Q: Which surface of the target does this binder cover? The target is a putative gamma-glutamylcyclotransferase from Actinomycetes, and the binder is a 63-residue minibinder.

Target sequence: MDRLSERRQPLFVYGTLLFPQILRALLGRVPDSAPAAAPGWRAAPLAAHPYPALVPASGTASGRLLSELTEAECRVIDTYEGDGYDVRRLSLVGGEEGWGFVADGPVDAAPGDWDPDAFAAEHLDAYVEACTALRARLLPSPPA

Starting binder: MSFYLLAEALIEAILRFLREAAANGGRMSPEDRRKLLAAIAFLIYVIYQERQYRRRHGRRRHR

Structure prediction before any mutation:
């Protein structure tokens, strides 16, 4: 059973899925989104990886809610996130709920908040190429 | 995204650019060249970071 589905929406995103360029590369479109925040969570930098993890904390993680994802899009995102994350229902600022990928077990979290501007400056272009390749593998074209 | 998925996706992207250049007589647009070099640099970074991570955690397996 997939962790993310049409019945487990909207999706709260706080890391690499904040970037329209990555969403477009993975999904072929940029889903509608709205600003959101998750109290009791932190988008933590990871010591050995360019992407963050959502971990319990006393602060509030800023992010966005993605809505109206199709089942196919949910499968792409679920594969993209991989085994290191679980999907949790999150209570958001303003009384809304969303679903977010959270760290599934101990992570080597660094202090502070993950810096999306640093990621964009250093890694976004190459990361987009990786996401393009991942989507092509999930939706293979017949050989010519 | 896991290390293996990211690394594999980067390798696939690099190979796609190289195959396209080979099919085009070795020529590559300046934009595609930039993307290729960025993908190579990022793959090297990802591999190096994963090696340092494994040195700290490489014997802990959960099955």
């Amino acid at each position: 059973m997939d962790r993310l589905s049409e019945r487990r929406q909207p999706l709260f995103v706080y890391g690499t899925l904040l970037f329209p360029q990555i969403l477009r590369a993975l999904l072929g479109r940029v889903p509608d989104s709205a600003p959101a925040a998750a109290p009791g969570w932190r988008a933590a930098p990871l010591a050995a990886h360019p992407y963050p993890a959502l971990v319990p904390a006393s602060g509030t993680a800023s992010g966005r809610l993605l809505s109206e994802l199709t089942e196919a899009e949910c499968r792409v995102i679920d594969t993209y996130e991989g085994d290191g994350y679980d999907v949790r229902r999150l209570s958001l600022v303003g009384g809304e709920e969303g679903w977010g990928f959270v760290a599934d077990g101990p992570v080597d979290a660094a202090p502070g908040d993950w810096d999306p501007d640093a990621f964009a400056a250093e890694h976004l272009d190459a990361y987009v190429e990786a996401c393009t390749a991942l989507r092509a593998r999930l939706l293979p074209s017949p050989p010519a | 995204m896991s290390f293996y998925l990211l690394a594999e996706a980067l390798i696939e992207a690099i190979l796609r650019f190289l195959r396209e250049a080979a099919a085009n007589g070795g020529r590559m647009s300046p934009e595609d060249r930039r993307k290729l070099l960025a993908a190579i640099a990022f793959l090297i970074y990802v591999i190096y970071q994963e090696r340092q991570y494994r040195r700290r955690h490489g014997r802990r397996r959960h099955r």

A: The binder's two helices cover a helical stretch of the target from H123 to R137, the neighbouring loop from A48 to Y51, and a patch around Y80. All structures and binding effects discussed here are computed predictions, not measurements. Each candidate is made from the best design so far, the template, and compared with it.

Q: What's the likely effect of R to P at position 16, in the binder's first helix? The arginine forms a salt bridge with target E129.

A: Likely a large loss in binding. The candidate has no reliable placement on the target. Proline lacks the backbone NH that a helix needs for hydrogen bonding, so it probably disrupts the helix itself.

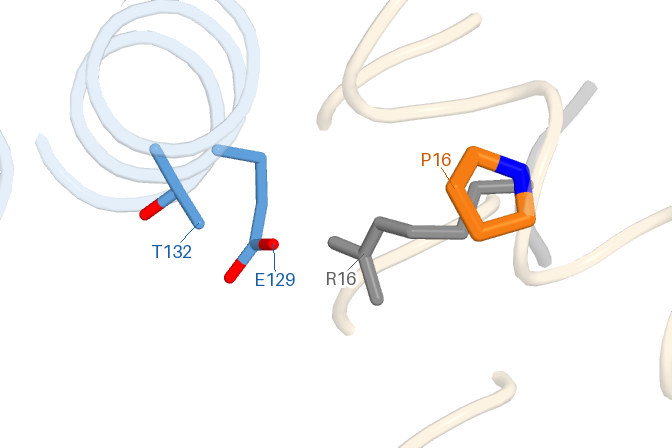
R to P at position 16, laid onto the template's pose, with the old side chain gray, the new one orange, and target E129 and T132 blue. Each close-up shows one of several predicted models, with close polar atoms joined by dashes; the discussion ignores those that don't recur across predictions.

Q: Would the binder bind better or worse after Y to H at position 45? This second-helix tyrosine rests against target H123.

A: Worse, the prediction says, and the binding pose becomes uncertain. The smaller, more polar histidine may cover target H123 less well.

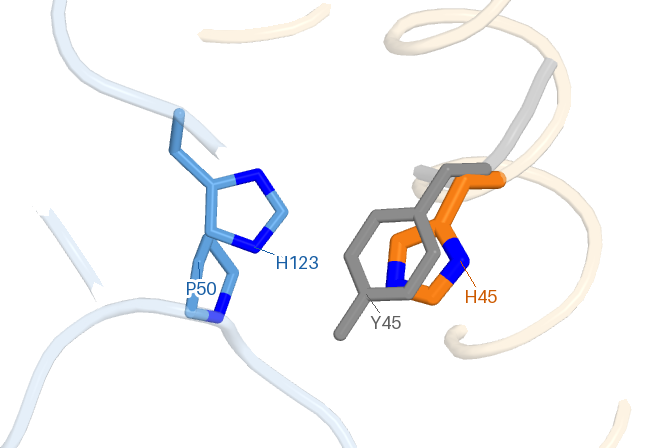
Y to H at position 45, with target P50 and H123.

Q: Evaluate A to F at position 9, where the first helix meets target A130: better binder, worse binder, or equivalent?

A: A much worse binder is predicted, with no dependable pose. A bulky, rigid ring may not fit where the binder and target helices lie so close.

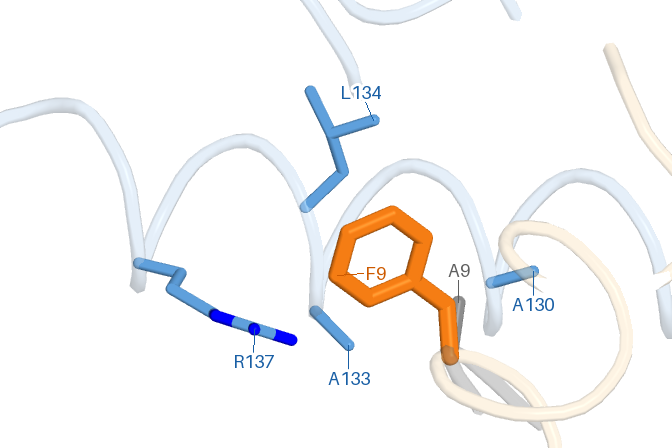
A to F at position 9, with target A130, A133, L134 and R137.

Q: What's the likely effect of A to V at position 9 together with R to I at position 51? The alanine touches target A130, while the arginine, in the second helix, has no lasting target contact.

A: Likely a gain in binding, and this candidate becomes the template. V9 reaches target L134 as well as A130, I51 makes no consistent contact, and binder M1 loses a backbone hydrogen bond with target E81. Extra hydrophobic packing by valine is a plausible cause, but the two edits' contributions cannot be separated.

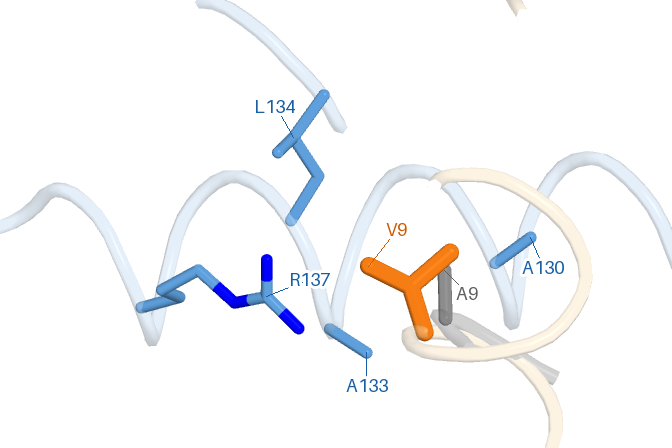
A to V at position 9, with target A130, A133, L134 and R137.

Q: Is binding better or worse after Y to R at position 45 and R to P at position 61? The tyrosine leans on target H123, and the arginine sits in the binder's tail without a regular partner on the target.

A: Much worse, by prediction, and no trustworthy pose emerges. Losing the tyrosine ring would fit the histidine result, though the proline may share the blame.

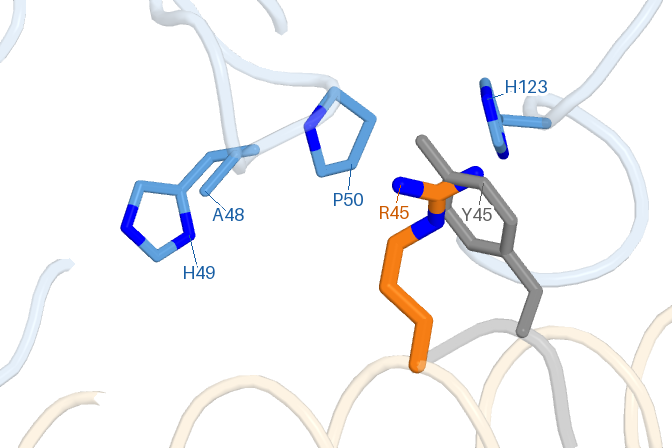
Y to R at position 45, with target A48, H49, P50 and H123.

Q: Evaluate L to R at position 6 with F to L at position 42. The first-helix leucine touches target Y127, and the second-helix phenylalanine lies among target P50, H123, A126 and Y127.

A: A far worse binder is expected, and it cannot be placed with confidence. Putting a charge beside a largely hydrophobic patch could be responsible, as could shrinking the side chain that covers it.

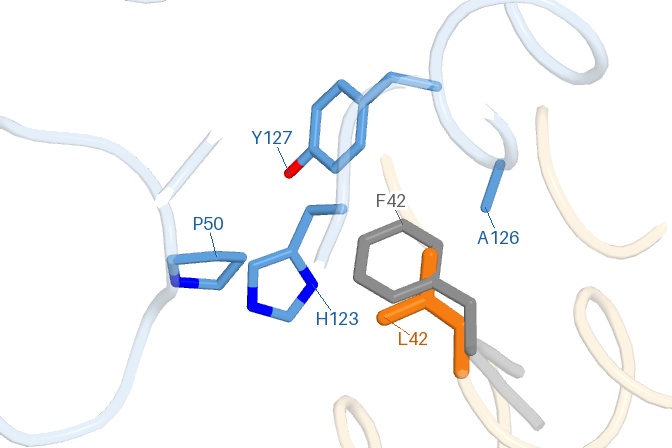
F to L at position 42, with target P50, H123, A126 and Y127.

Q: What's the likely effect of E to Y at position 50? This second-helix glutamate only grazes target H49.

A: Likely a large loss. The tyrosine finds no stable partner, and binder M1 loses a backbone hydrogen bond with target Y80. The local contacts don't explain so large a drop.

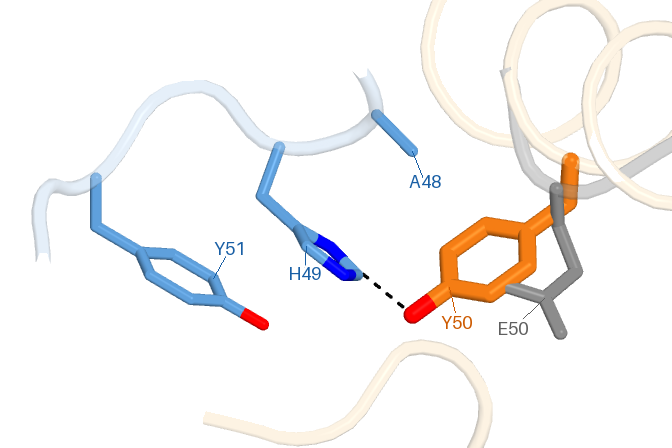
E to Y at position 50, with target A48, H49 and Y51.

Q: Would the binder do better or worse after V to M at position 9? The valine sits against target A130 and L134.

A: Better, as modelled, so methionine joins the template. It keeps both contacts and extends to target A133 and R137. Its flexible, unbranched chain can probably follow the surface farther than valine, without the crowding suspected for phenylalanine.

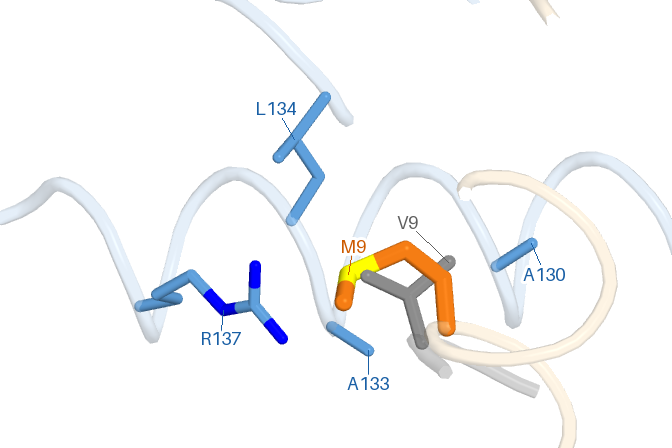
V to M at position 9, with target A130, A133, L134 and R137.

Q: Evaluate L to E at position 5: better, worse, or equivalent? This first-helix leucine brushes target T79, Y80, L134 and R137.

A: A much worse binder in the prediction, with no settled pose. Even light contacts may shelter this position from water, making a charge costly despite the nearby target R137.

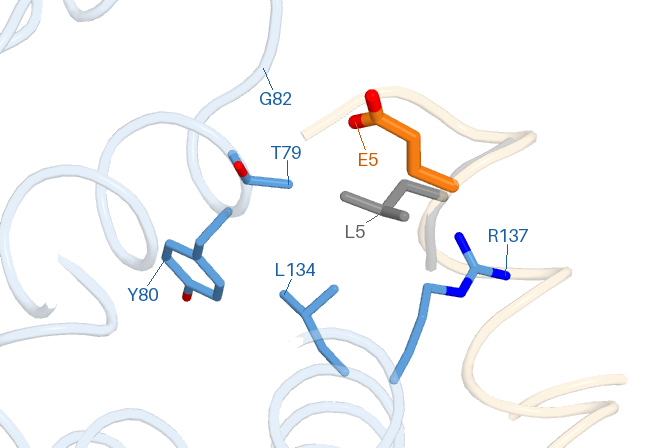
L to E at position 5, laid onto the template's pose, with target T79, Y80, G82, L134 and R137.

Q: What's the likely effect of A to V at position 39? From the second helix, the alanine just reaches target A126.

A: Likely a large gain, and the edit is carried forward. Valine nestles against target A126 and E129, presumably filling space that alanine leaves empty. Elsewhere, binder L6 picks up target P50, and binder M9 lets go of target A133. Binder M1 regains its backbone bond with target E81, trades a hydrogen bond to target Y51 for packing, and leaves target Y127. The benefit may therefore involve the whole binder settling differently.

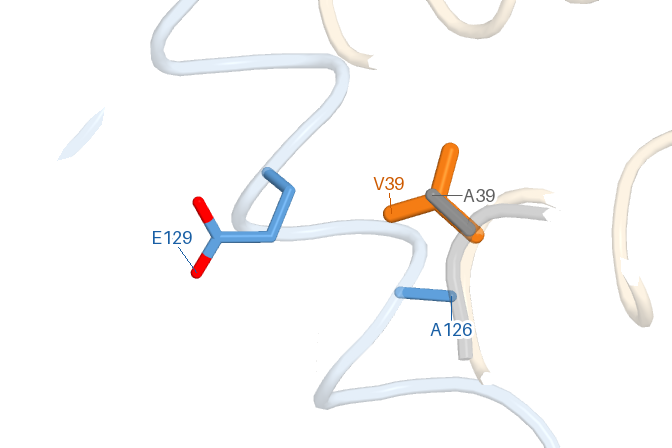
A to V at position 39, with target A126 and E129.

Q: Is binding better or worse after A to F at position 38? This neighbouring alanine also has only a glancing contact with target A126.

A: Much worse, according to the prediction. The ring still only skims target A126, so its bulk adds no useful packing, but the contacts leave the size of the loss unexplained.

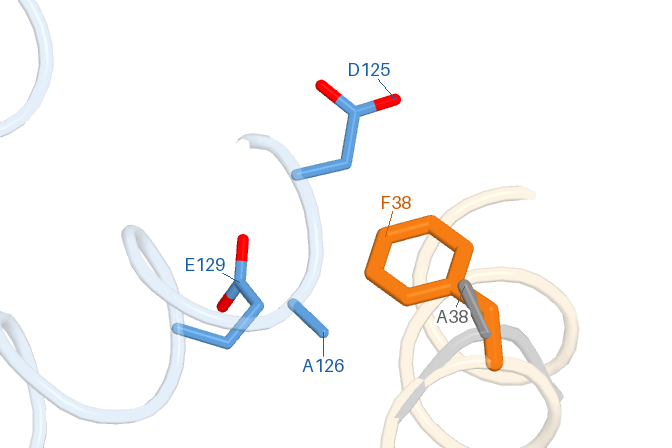
A to F at position 38, with target D125, A126 and E129.

Q: Evaluate R to S at position 16. In the current template, the arginine lies against target A133.

A: Equivalent in predicted binding, so the template keeps arginine. Serine makes no lasting target contact. The long side chain thus seems dispensable here, which supports reading proline's effect as damage to the helix.

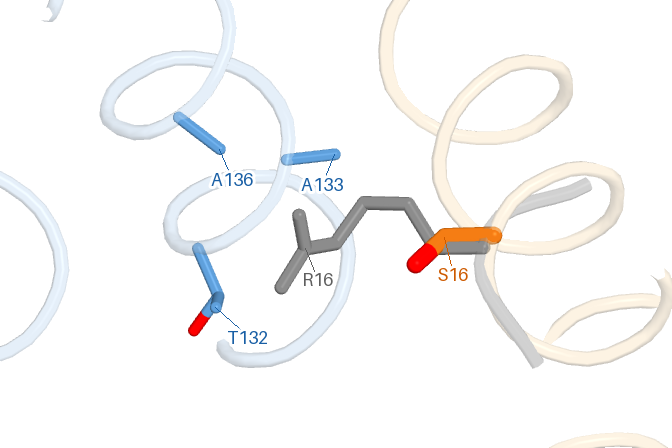
R to S at position 16, with target T132, A133 and A136.

Q: What's the likely effect of L to W at position 6? The leucine now nests among target P50, Y51 and Y127.

A: Likely a large loss. Tryptophan touches target Y127 and A130, and the binder shifts. Binder M1, L5 and M9 gain contacts, but M1's packing and binder F3's backbone hydrogen bond with target Y51 both disappear, as does M9's contact with target C131. The large ring seems to push the binder away from the target loop.

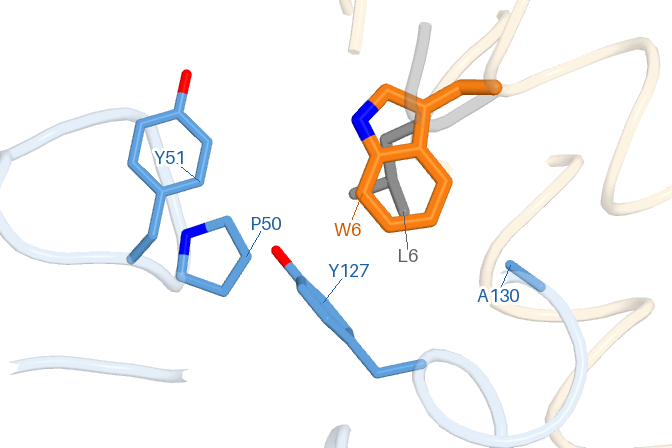
L to W at position 6, with target P50, Y51, Y127 and A130.

Q: Would binding be better or worse after L to Q at position 6 plus F to L at position 42? The original leucine meets target P50, Y51 and Y127, and the phenylalanine meets target P50, H123, A126 and Y127.

A: Far worse, as computed. Q6 touches target Y51 and hydrogen-bonds to target Y127, while L42 keeps its partners except target P50. The backbone bond to target Y51 passes from binder F3 to M1, and binder Y53 leaves target D108. Neither edited residue now covers target P50, a plausible cause, though neither edit can be blamed alone.

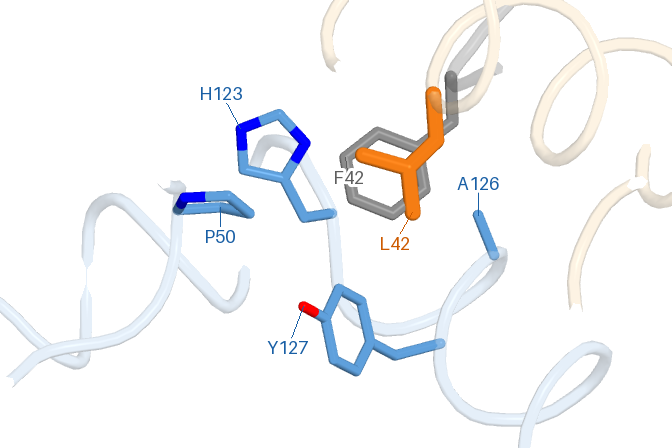
F to L at position 42, with target P50, H123, A126 and Y127.

Q: Evaluate L to P at position 6, replacing that same leucine against target P50, Y51 and Y127.

A: A much worse binder is predicted, without a convincing pose. Proline probably sacrifices leucine's reach and may also distort the start of the helix.

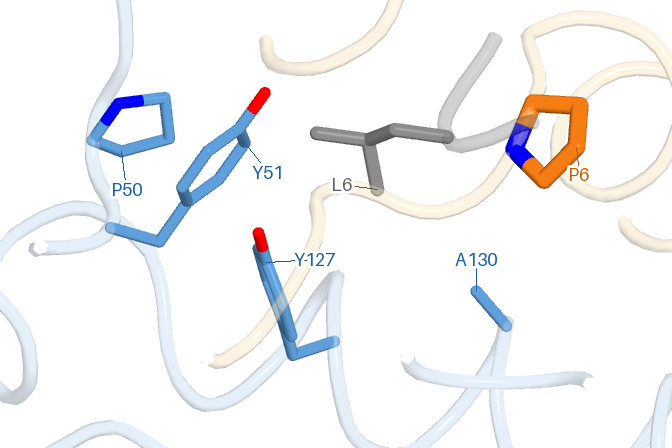
L to P at position 6, with target P50, Y51, Y127 and A130.

Q: What's the likely effect of E to L at position 12 with H to Y at position 57? The first-helix glutamate lies along target R137 and forms a salt bridge with it, while the second-helix histidine hardly reaches target D108.

A: Likely no real change, and neither edit is kept. L12 still contacts target R137, and Y57 remains at the fringe of target D108. The salt bridge may matter little, unless the edits offset each other.

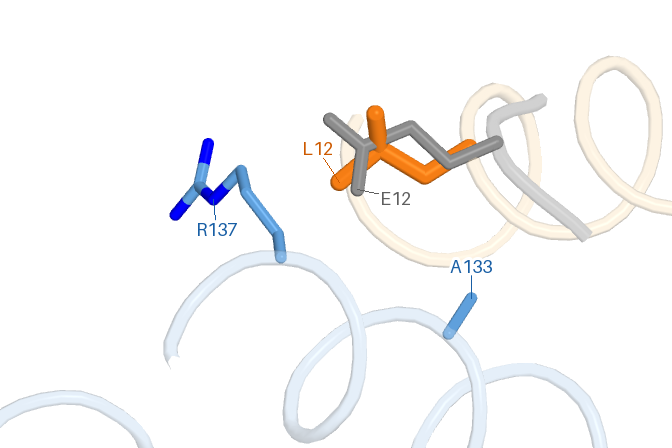
E to L at position 12, with target A133 and R137.

Q: Would the binder bind better or worse after S to W at position 2? The serine, in the binder's opening loop, lightly touches target Y51.

A: Much worse, the prediction suggests. Tryptophan lies against target Y51 and G84, but binder F3 loses its backbone bond to Y51, binder L6 loses its packing there, and binder E12 loses its salt bridge with target R137. The new contacts appear to displace more useful ones.

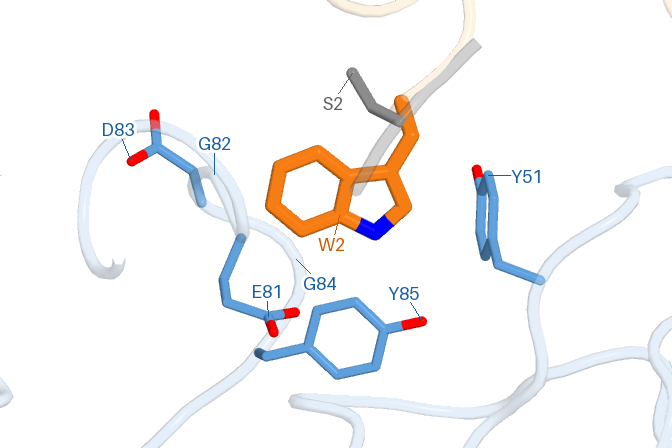
S to W at position 2, with target Y51, E81, G82, D83, G84 and Y85.

Q: Which design comes out best overall?

A: The one carrying A to M at position 9, A to V at position 39 and R to I at position 51. It is predicted to bind far better than the start, with a confidently modelled interface.

Final binder: MSFYLLAEMLIEAILRFLREAAANGGRMSPEDRRKLLAVIAFLIYVIYQEIQYRRRHGRRRHR

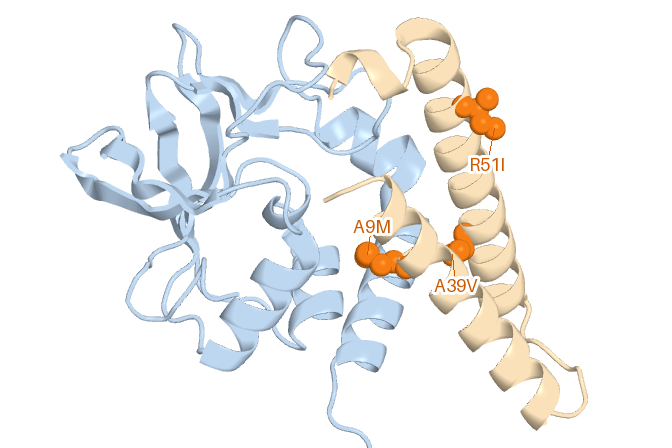
The final complex, with the target pale blue, the binder pale orange, and side chains that differ from the start as orange spheres.

Q: What does this target want from a binder?

A: The predictions favor hydrophobic side chains sized to fit. The clearest cases are flexible methionine at position 9, which ends up against target Y80, A130, C131 and L134, and compact valine at 39, against target A126 and E129. Isoleucine at 51 has no demonstrated benefit of its own.

They also favor keeping leucine at 5 beside target Y80, leucine at 6 among target P50, Y51 and Y127, and tyrosine at 45 on target H123. Phenylalanine at 42 looks worth keeping, though the evidence comes only from paired edits, as do the backbone bonds from the binder's first residues to target Y51 and E81. Binder E8 and E12 pair with target R137, and binder K35 with target E129, but the charges at 12 and 16 appear replaceable.

The predictions argue against proline in the first helix, charged or polar replacements for the leucines at 5 and 6, and large aromatic rings at positions 2, 6, 9, 38 and 50.